Interviewer: The binder covers a largely helical surface, with acidic, basic and hydrophobic patches, on a DUF3263 domain-containing protein from an unclassified Rhodococcus.

The target sequence is: MNDQEQRMIEYASQWMSYGGGDDEILAEFGLTPEQFYRRLLHLVSTPRVGGPNAKARGQLGRFSSKKVAAYATLRTAPIRR

The starting antibody Fv is: VH: EVQLVQSGPELKKPGASVKVSCKASGYNFTKGAINWVRQAPGQGLEWMGWIDTKKGEPTYADDFKGRFVFSLDTSVSTAYLQISSLKAEDTAVYYCERIYHQYNWGQGTLVTVSS VL: DIQVTQSPSSLSASVGDRVTITCITSTDELSEANWYQQKPGKVPKLLISGTSILEPGVPSRFSGSGSGTDFTLTISSLQPEDVATYYCLQNYFKTYTFGQGTKVEIK

Predicted structure:
């Protein structure tokens, strides 16, 4: 797992209990929030050397999956704040 | 009704500078980013880089580090591309593209650099 | 440094044909492909984001697939209005790269 992938996991873990740090994701990672959570979901779908344990992967996976679904809905909706 | 309206065509001599504007409307400009994309005549699309519109931090593709500067004026919801020391190979259509929940393109700005 | 190679660089097909365009990238993890259509004299238009997500208003004959380093745009039944150049765009964090494009023509 490379430094940017570890940074993604650390960022999501830090902000997950606050609903996520979504407003800063583009500036921090160059990814839209939807892209970020799709990549995070992929990252935590399998064990990786130096990666999060099974409990953390489960939490991050569920959180990321919900975010992907939410952003997919917003992508097709009229523009709001 | 998201719109990105770019400034008009430019005709410049080598060594001059140009500033292309991209005015956004219909959304909160401080959310997302603006991509800049170049297309030389008869050629493909080239990603030049992007600028995040909240912090105003640019990221440049390697070939565009130097004479190319991205900037913003959030008071008028406008992104700018400035090219200094223009060369003939800078002749191209320059596009801005919004990146966030939805993707929107400006109409393009033709910059012609000719002696 | 991301390299993106599209194939073929051009193709000619008949109305109703299935057309497949491929995009191969030098990065193998967490890549996604966006697909753009540019008709002659027009601005580019996003067809597919996130590898397989069809953008609103895009005909269902367009589809995208792939993972890792290999991505595919498919037109299930080519129509005359699909004459265009197609580009894949790949991004890996703050680095974005277009493929060279694939010009699609009708025989």
């Amino acid at each position: 797992m490379n430094d940017q992938e570890q940074r993604m996991i650390e960022y999501a873990s830090q902000w997950m209990s606050y609903g996520g740090g979504d407003d800063e994701i583009l500036a921090e990672f160059g990814l839209t929030p939807e892209q970020f959570y799709r990549r995070l979901l992929h990252l935590v779908s399998t064990p990786r050397v130096g990666g999060p344990n099974a409990k953390a992967r489960g939490q991050l996976g569920r959180f990321s999956s919900k975010k992907v679904a939410a952003y997919a809905t917003l992508r097709t909706a009229p523009i709001r704040r | 009704e998201v719109q990105l309206v770019q400034s008009g065509p430019e005709l410049k001599k080598p060594g001059a500078s140009v500033k292309v504007s991209c005015k956004a409307s219909g959304y909160n400009f401080t959310k997302g980013a603006i991509n800049w994309v170049r297309q030389a005549p008869g050629q493909g699309l080239e990603w030049m880089g992007w600028i995040d519109t909240k912090k105003g931090e640019p990221t440049y593709a390697d070939d565009f580090k130097g004479r190319f500067v991205f900037s913003l004026d959030t008071s008028v919801s406008t992104a700018y591309l400035q090219i200094s020391s223009l060369k003939a190979e800078d002749t191209a259509v320059y596009y801005c593209e919004r990146i966030y929940h939805q993707y929107n393109w400006g109409q393009g700005t033709l910059v012609t650099v000719s002696s | 440094d991301i390299q993106v190679t599209q194939s073929p660089s051009s193709l000619s097909a008949s109305v109703g044909d299935r057309v497949t365009i491929t995009c191969i990238t030098s990065t193998d993890e967490l890549s996604e492909a966006n697909w753009y259509q540019q008709k002659p004299g027009k601005v580019p238009k996003l067809l597919i984001s996130g590898t397989s997500i069809l953008e609103p208003g895009v005909p269902s004959r367009f589809s995208g697939s792939g993972s890792g380093t290999d991505f595919t745009l498919t037109i299930s039944s080519l129509q005359p209005e699909d004459v265009a150049t197609y580009y894949c765009l790949q991004n890996y964090f703050k680095t974005y790269t277009f493929g060279q494009g694939t010009k699609v023509e009708i025989k």

How should I read your answers?

Designer: Every structure and binding outcome here is computed, not measured. Numbering runs sequentially along each chain. Antibody residues are marked heavy-chain or light-chain, and all others belong to the target.

Interviewer: Can I order heavy-chain His101→Met/light-chain Phe93→His without worrying about losing binding?

Designer: No, predicted binding drops. Heavy-chain Met101, in CDR-H3, still lies against Tyr71 and Leu74. Light-chain Phe93, in CDR-L3, nestles among Gln4, Met8, Phe29 and Leu31, whereas histidine reaches only Gln4, with a hydrogen bond. Losing that hydrophobic cover may be the cost, though neither substitution is tested alone.

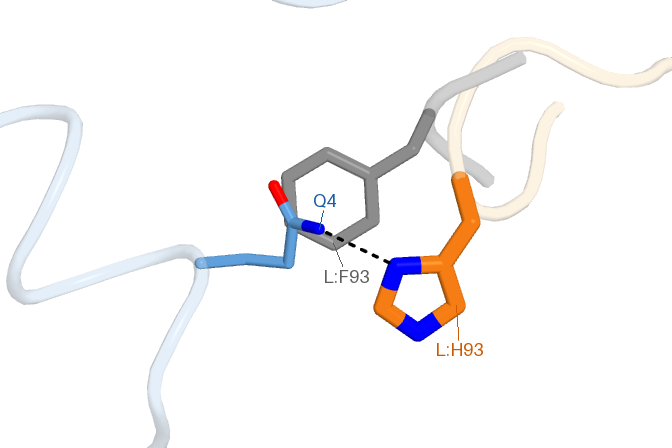
Light-chain Phe93→His beside target Gln4, with the old side chain gray, the new one orange and target residues blue. Each close-up shows one of several predicted models, with close polar atoms joined by dashes; a bond that most other predictions lack is treated as absent in the text.

Interviewer: Does heavy-chain His101→Val/Gln102→Arg improve or worsen binding?

Designer: It improves predicted binding, and the pair becomes the running best. Valine keeps Tyr71 and Leu74 and adds Arg75. Where glutamine only grazes Arg75 and Ile79, arginine rests on both and hydrogen-bonds to the backbone of Arg75 and Ala77. Its long, donor-rich side chain plausibly suits the carbonyls at this helix end.

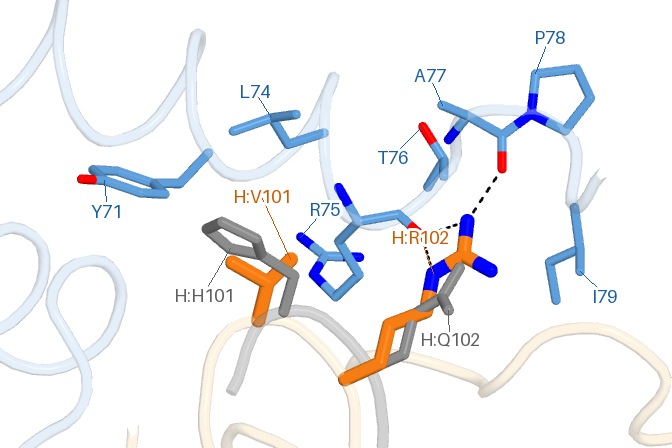
Heavy-chain His101→Val/Gln102→Arg with target Tyr71 and Leu74 through Ile79.

Interviewer: Up, down or flat for heavy-chain Ala33→Gln/light-chain Tyr96→Asn?

Designer: Flat in the prediction, so the running best stands. Glutamine, in CDR-H1, touches Leu26 as alanine does. The shorter asparagine loses tyrosine's hydrogen bond to the Gly30 backbone, which is either dispensable or offset by small shifts elsewhere.

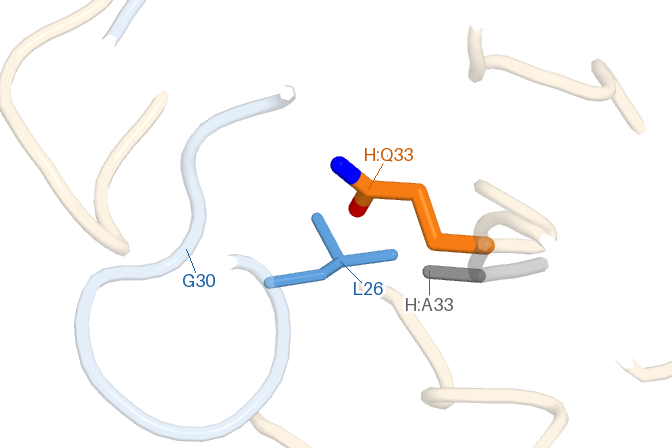
Heavy-chain Ala33→Gln near target Leu26 and Gly30.

Interviewer: Would heavy-chain Lys54→Arg hold the target more firmly?

Designer: No, the modelled hold is about the same, and lysine stays. Both form a salt bridge from CDR-H2 to Glu24. Arginine also touches Asp23, but either positive side chain seems to serve this acidic patch.

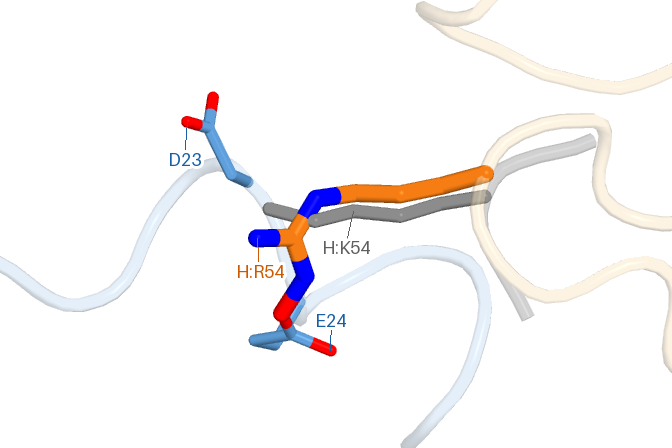
Heavy-chain Lys54→Arg beside target Asp23 and Glu24.

Interviewer: Does heavy-chain Lys31→His/Val101→Gly with light-chain Gly50→Arg/Tyr96→Pro leave binding unchanged?

Designer: No, predicted binding falls sharply, and the set is dropped. The variant cannot be placed reliably, so its contacts are unknown. It removes the lysine that pairs with Asp23, the valine against Tyr71, Leu74 and Arg75, and the tyrosine bonded to Gly30, while adding positive charge near Arg38. Any of these could hurt.

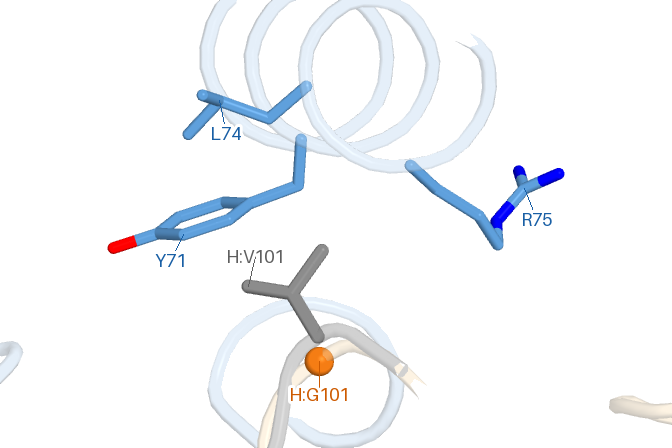
Heavy-chain Val101→Gly laid onto the earlier design's pose, with target Tyr71, Leu74 and Arg75.

Interviewer: Is the binder improved by light-chain Asp28→Ser?

Designer: Apparently not; the prediction hardly moves, and aspartate stays. Neither residue makes a lasting target contact from this spot in CDR-L1.

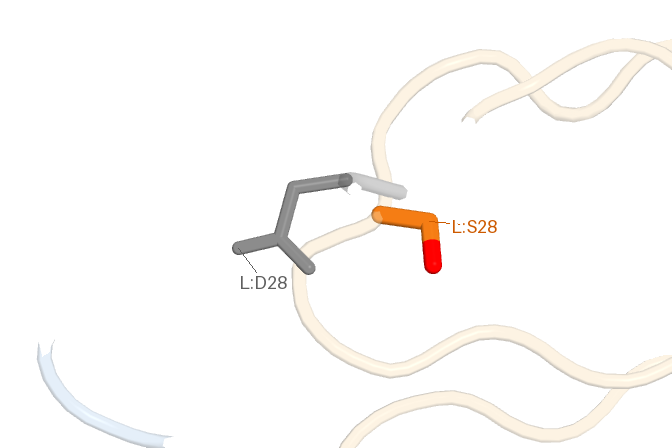
Light-chain Asp28→Ser, with no target residue close enough to draw.

Interviewer: Can I safely order heavy-chain Tyr100→His/light-chain Tyr92→Leu?

Designer: No, binding is expected to drop. The heavy-chain tyrosine rests on Pro33, while histidine merely brushes Thr32. The light-chain tyrosine hydrogen-bonds to Asn2, which leucine's side chain cannot do. Aromatic rings stack well on proline, but either loss could be responsible.

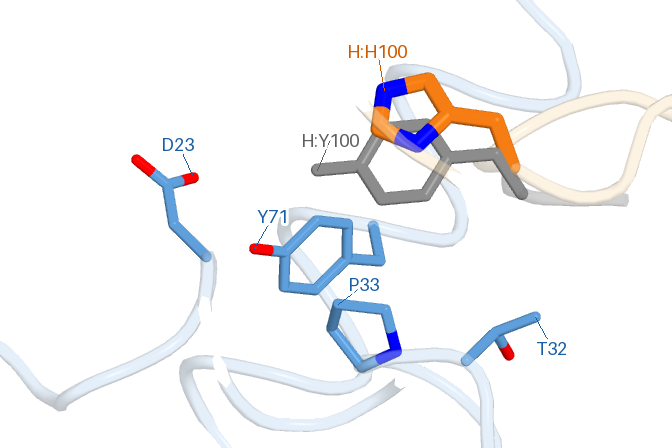
Heavy-chain Tyr100→His with target Asp23, Thr32, Pro33 and Tyr71.

Interviewer: Does heavy-chain Lys54→Arg with light-chain Thr95→Ser/Tyr96→Arg help or hurt?

Designer: It helps predicted binding, and all three enter the running best. Heavy-chain Arg54 again touches Asp23 and Glu24, but it is neutral alone, which points to the light-chain pair or the combination. Light-chain Arg96 preserves the Gly30 backbone bond, and light-chain position 95 stays out of contact. Light-chain Glu32 gains a salt bridge to Arg39, a possible contributor.

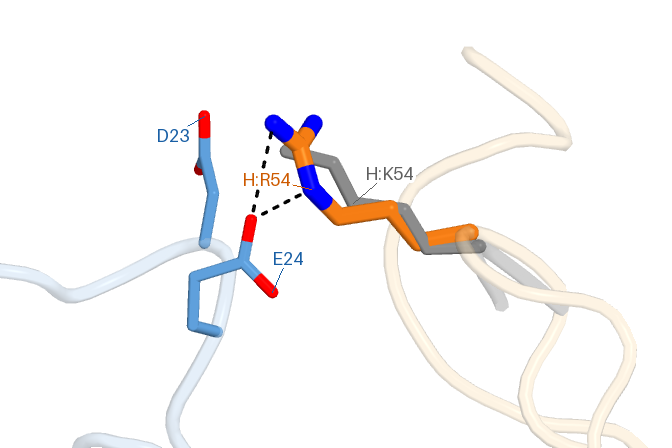
Heavy-chain Lys54→Arg next to target Asp23 and Glu24.

Interviewer: Up, down or flat for heavy-chain Lys55→Tyr?

Designer: Flat, as computed, so lysine remains. Its salt bridges to Glu24 and Glu28 give way to a hydrogen bond and packing with Glu24, and both residues touch Ala27. It looks like an even trade.

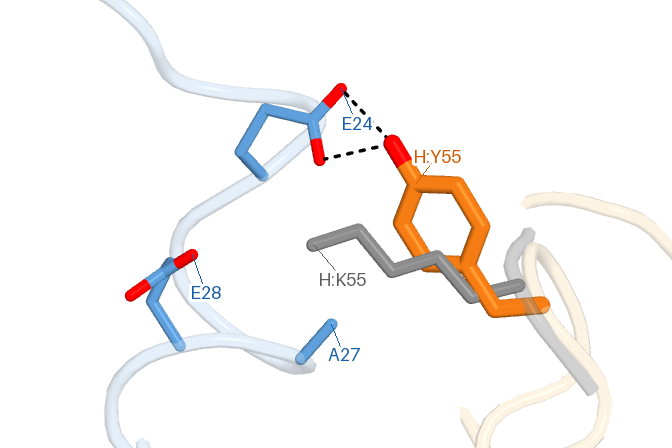
Heavy-chain Lys55→Tyr with target Glu24, Ala27 and Glu28.

Interviewer: Would light-chain Ser31→Gln give a firmer hold?

Designer: Yes, the predicted hold is firmer, and glutamine joins the running best. The contacts don't explain why. Serine skims Arg39, glutamine has no stable contact, and light-chain Glu32 loses its bridge to Arg39.

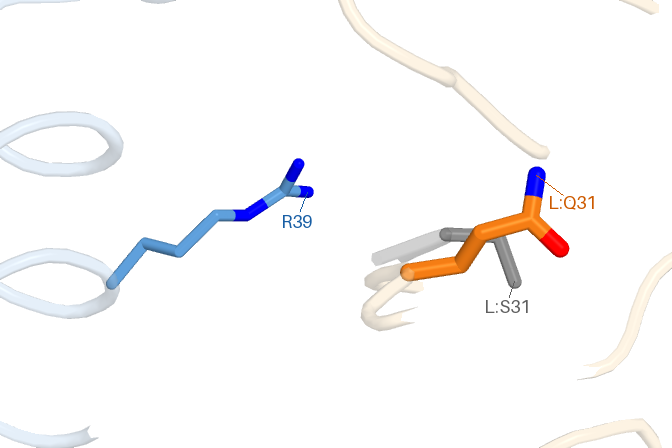
Light-chain Ser31→Gln near target Arg39.

Interviewer: On this background, does heavy-chain Lys55→Tyr leave binding unchanged?

Designer: Yes, essentially unchanged in the model, and it is set aside. Lysine here bridges only to Glu28. Tyrosine again exchanges charge pairing for a hydrogen bond and packing with Glu24, while keeping Ala27.

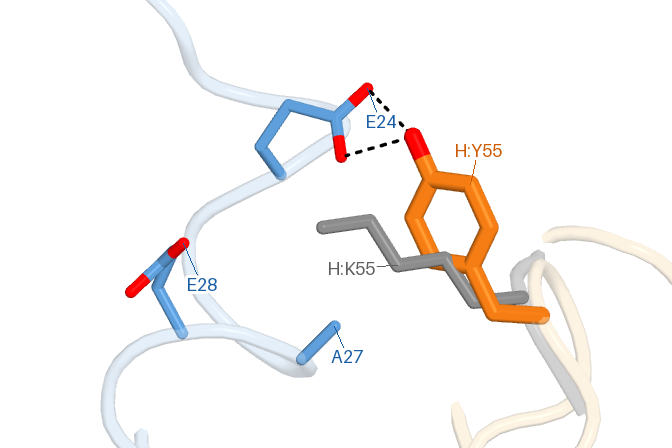
Heavy-chain Lys55→Tyr beside target Glu24, Ala27 and Glu28.

Interviewer: Is the binder improved by heavy-chain Tyr100→Gln/light-chain Phe93→Gly?

Designer: It appears not; predicted binding worsens. Glutamine gives up Pro33 and only grazes Thr32, and glycine has no side chain to fill the space among Gln4, Met8, Phe29 and Leu31. Each ring has now been replaced in two losing rounds, suggesting both matter, though always alongside another substitution.

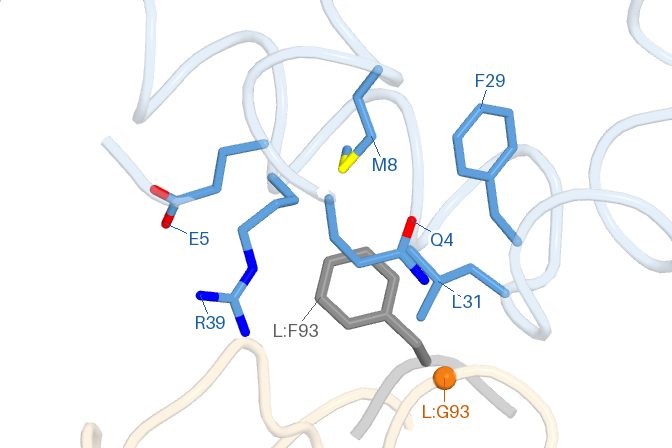
Light-chain Phe93→Gly with target Gln4, Glu5, Met8, Phe29, Leu31 and Arg39.

Interviewer: Can I order light-chain Ala33→Val without losing binding?

Designer: Yes, predicted binding holds steady, though the running best keeps alanine. Neither residue engages the target. Nearby light-chain contacts with Gln35, Arg39 and His42 slip, at no apparent cost.

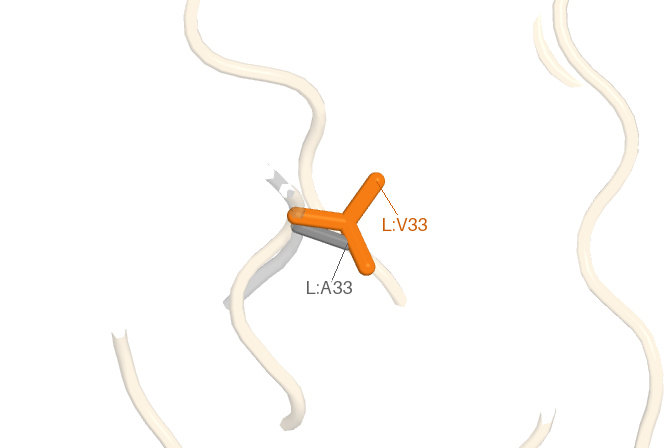
Light-chain Ala33→Val, with no target residue within drawing range.

Interviewer: Does light-chain Glu29→Thr/Leu30→Val/Leu54→Phe/Lys94→Pro improve or worsen binding?

Designer: It worsens predicted binding greatly and is discarded. Threonine loses glutamate's hydrogen bond to Asn2. Valine gives up leucine's backbone bond to Arg39 and its packing against His42 and Leu43. Proline abandons lysine's contacts with Ala27, Phe29 and Gly30, and may distort CDR-L3. Phenylalanine, in CDR-L2, gains a backbone bond to Arg75, seemingly too little to compensate.

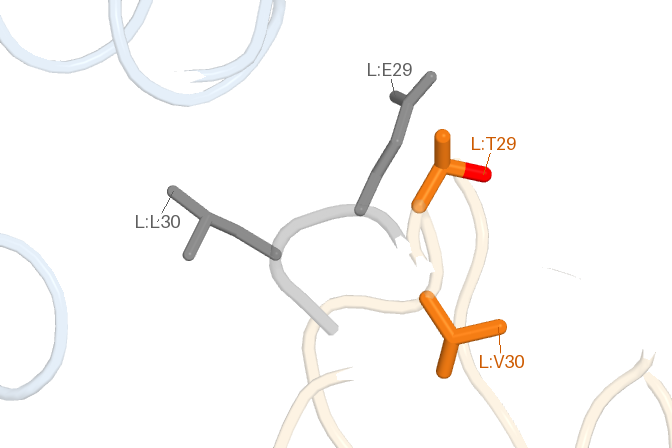
Light-chain Glu29→Thr/Leu30→Val, with no target residue near enough to draw.

Interviewer: Up, down or flat for heavy-chain Lys55→Tyr with light-chain Leu30→Asp/Thr51→Asn/Lys94→Phe?

Designer: Up in the prediction, and all four pass into the running best. Light-chain Phe94 loses lysine's hydrogen bond to the Ala27 backbone but spreads across Ala27, Glu28, Phe29 and Gly30, a stretch that may suit a flat ring. Light-chain Asp30 keeps the backbone bond to Arg39 while shedding His42 and Leu43, and light-chain position 51 remains out of contact. Heavy-chain Tyr55 bonds to Glu24 as before. Since it is neutral alone, the gain probably involves the light chain.

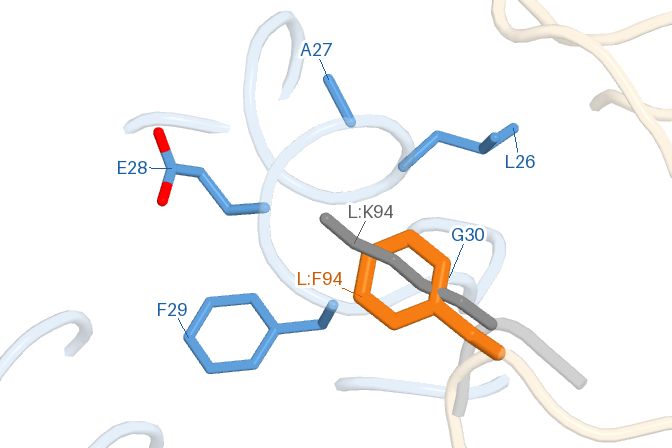
Light-chain Lys94→Phe against target Leu26 through Gly30.

Interviewer: Would heavy-chain Asp52→Lys/Arg102→Tyr with light-chain Asp30→Glu/Ile53→Asp hold on more firmly?

Designer: No, far less firmly in the model, so none is kept. Tyrosine bonds to the Leu74 backbone but loses arginine's bonds to Arg75 and Ala77 and its contact with Ile79. Lysine still touches Ala27, yet neighboring contacts with Asp23, Glu24 and Leu26 fall away. Glutamate keeps the Arg39 bond and adds one to His42. Light-chain Asp53 swaps packing on Arg38 for salt bridges to Arg38 and Arg75, but sits near the like-charged Glu34. The blame can't be apportioned, but extra salt bridges evidently guarantee nothing.

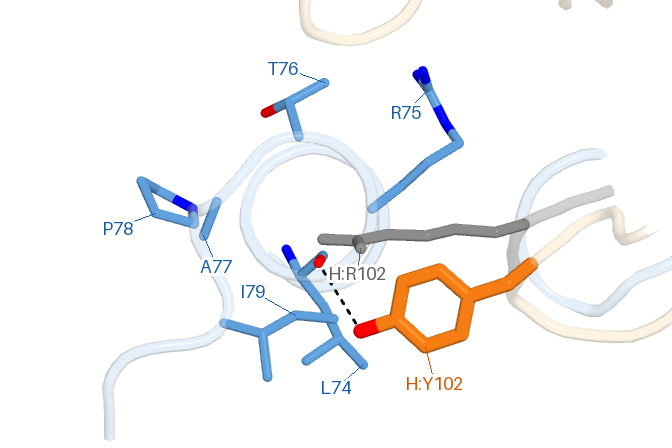
Heavy-chain Arg102→Tyr with target Leu74 through Ile79.

Interviewer: Does heavy-chain Tyr55→Leu/light-chain Glu32→Leu leave binding unchanged?

Designer: No, computed binding goes down steeply, and the running best stands. The heavy-chain leucine loses Glu24 and scarcely reaches Ala27. The light-chain leucine still touches Gln35 but forfeits glutamate's hydrogen bond to it and the salt bridge to Arg38. Both sites are polar, and leucine probably leaves their groups without partners.

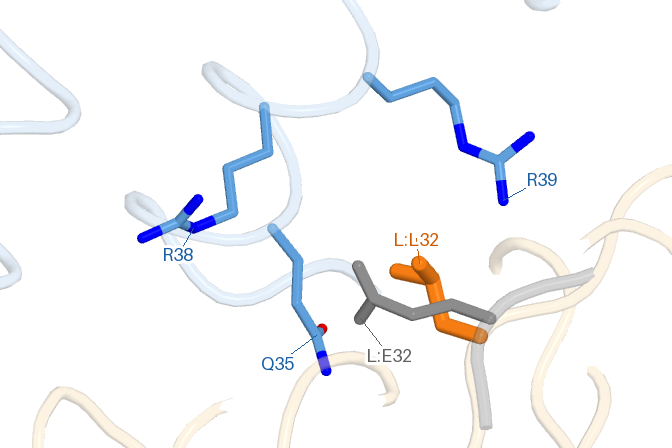
Light-chain Glu32→Leu with target Gln35, Arg38 and Arg39.

Interviewer: Is the binder improved by heavy-chain Gly32→Ser/Asp52→Phe with light-chain Phe94→Thr?

Designer: It seems not; predicted binding declines. Serine, like glycine, just brushes Leu26, and heavy-chain Phe52 extends from Ala27 onto Leu26 and Gly30. Threonine, however, keeps only glancing contact with Phe29 and Gly30. The lost light-chain ring is a plausible cause, though not an isolated one.

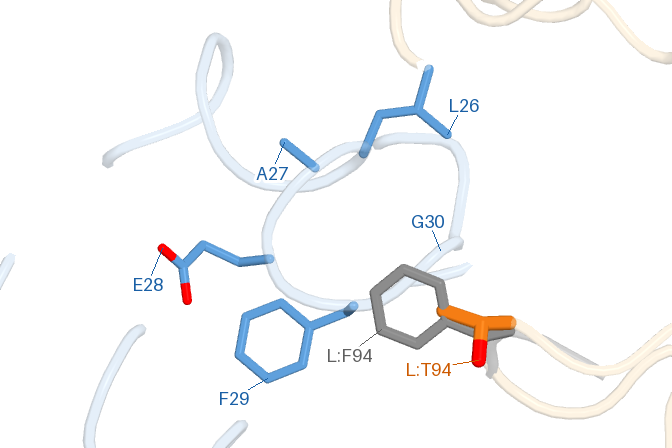
Light-chain Phe94→Thr beside target Leu26 through Gly30.

Interviewer: Which design comes out best overall?

Designer: The one carrying heavy-chain Lys54→Arg/Lys55→Tyr/His101→Val/Gln102→Arg and light-chain Leu30→Asp/Ser31→Gln/Thr51→Asn/Lys94→Phe/Thr95→Ser/Tyr96→Arg. It is predicted to bind far better than the start, with a confidently modelled interface.

Its sequence is: VH: EVQLVQSGPELKKPGASVKVSCKASGYNFTKGAINWVRQAPGQGLEWMGWIDTRYGEPTYADDFKGRFVFSLDTSVSTAYLQISSLKAEDTAVYYCERIYVRYNWGQGTLVTVSS VL: DIQVTQSPSSLSASVGDRVTITCITSTDEDQEANWYQQKPGKVPKLLISGNSILEPGVPSRFSGSGSGTDFTLTISSLQPEDVATYYCLQNYFFSRTFGQGTKVEIK

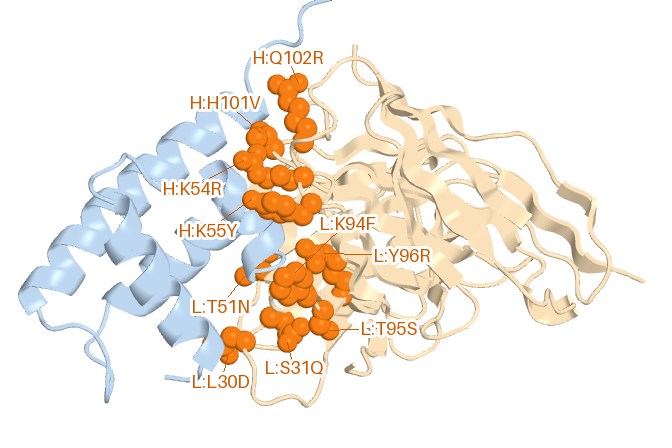
The whole final complex, with the target pale blue, the binder pale orange and side chains that differ from the start as orange spheres.

Interviewer: What does this target want from a binder?

Designer: The predictions favor aromatic rings at light-chain 93 against Met8, Phe29 and Leu31, at light-chain 94 across Ala27 to Gly30, and at heavy-chain 100 on Pro33. They favor valine at heavy-chain 101 against Tyr71 and Leu74, with arginine at heavy-chain 102 bonding to the backbone of Arg75 and Ala77.

The polar patches appear to want matching partners. That means positive side chains at heavy-chain 31 and 54 for Asp23 and Glu24, lysine or tyrosine at heavy-chain 55, and glutamate at light-chain 32 for Gln35 and Arg38. Glutamine at light-chain 31 is favored too, without a clear reason.

They argue against shrinking those rings, putting leucine at the polar sites, or introducing glycine or proline at contact positions in the CDR3 loops. Most of these preferences rest on grouped substitutions, so they are firmer for the combinations than for any single residue.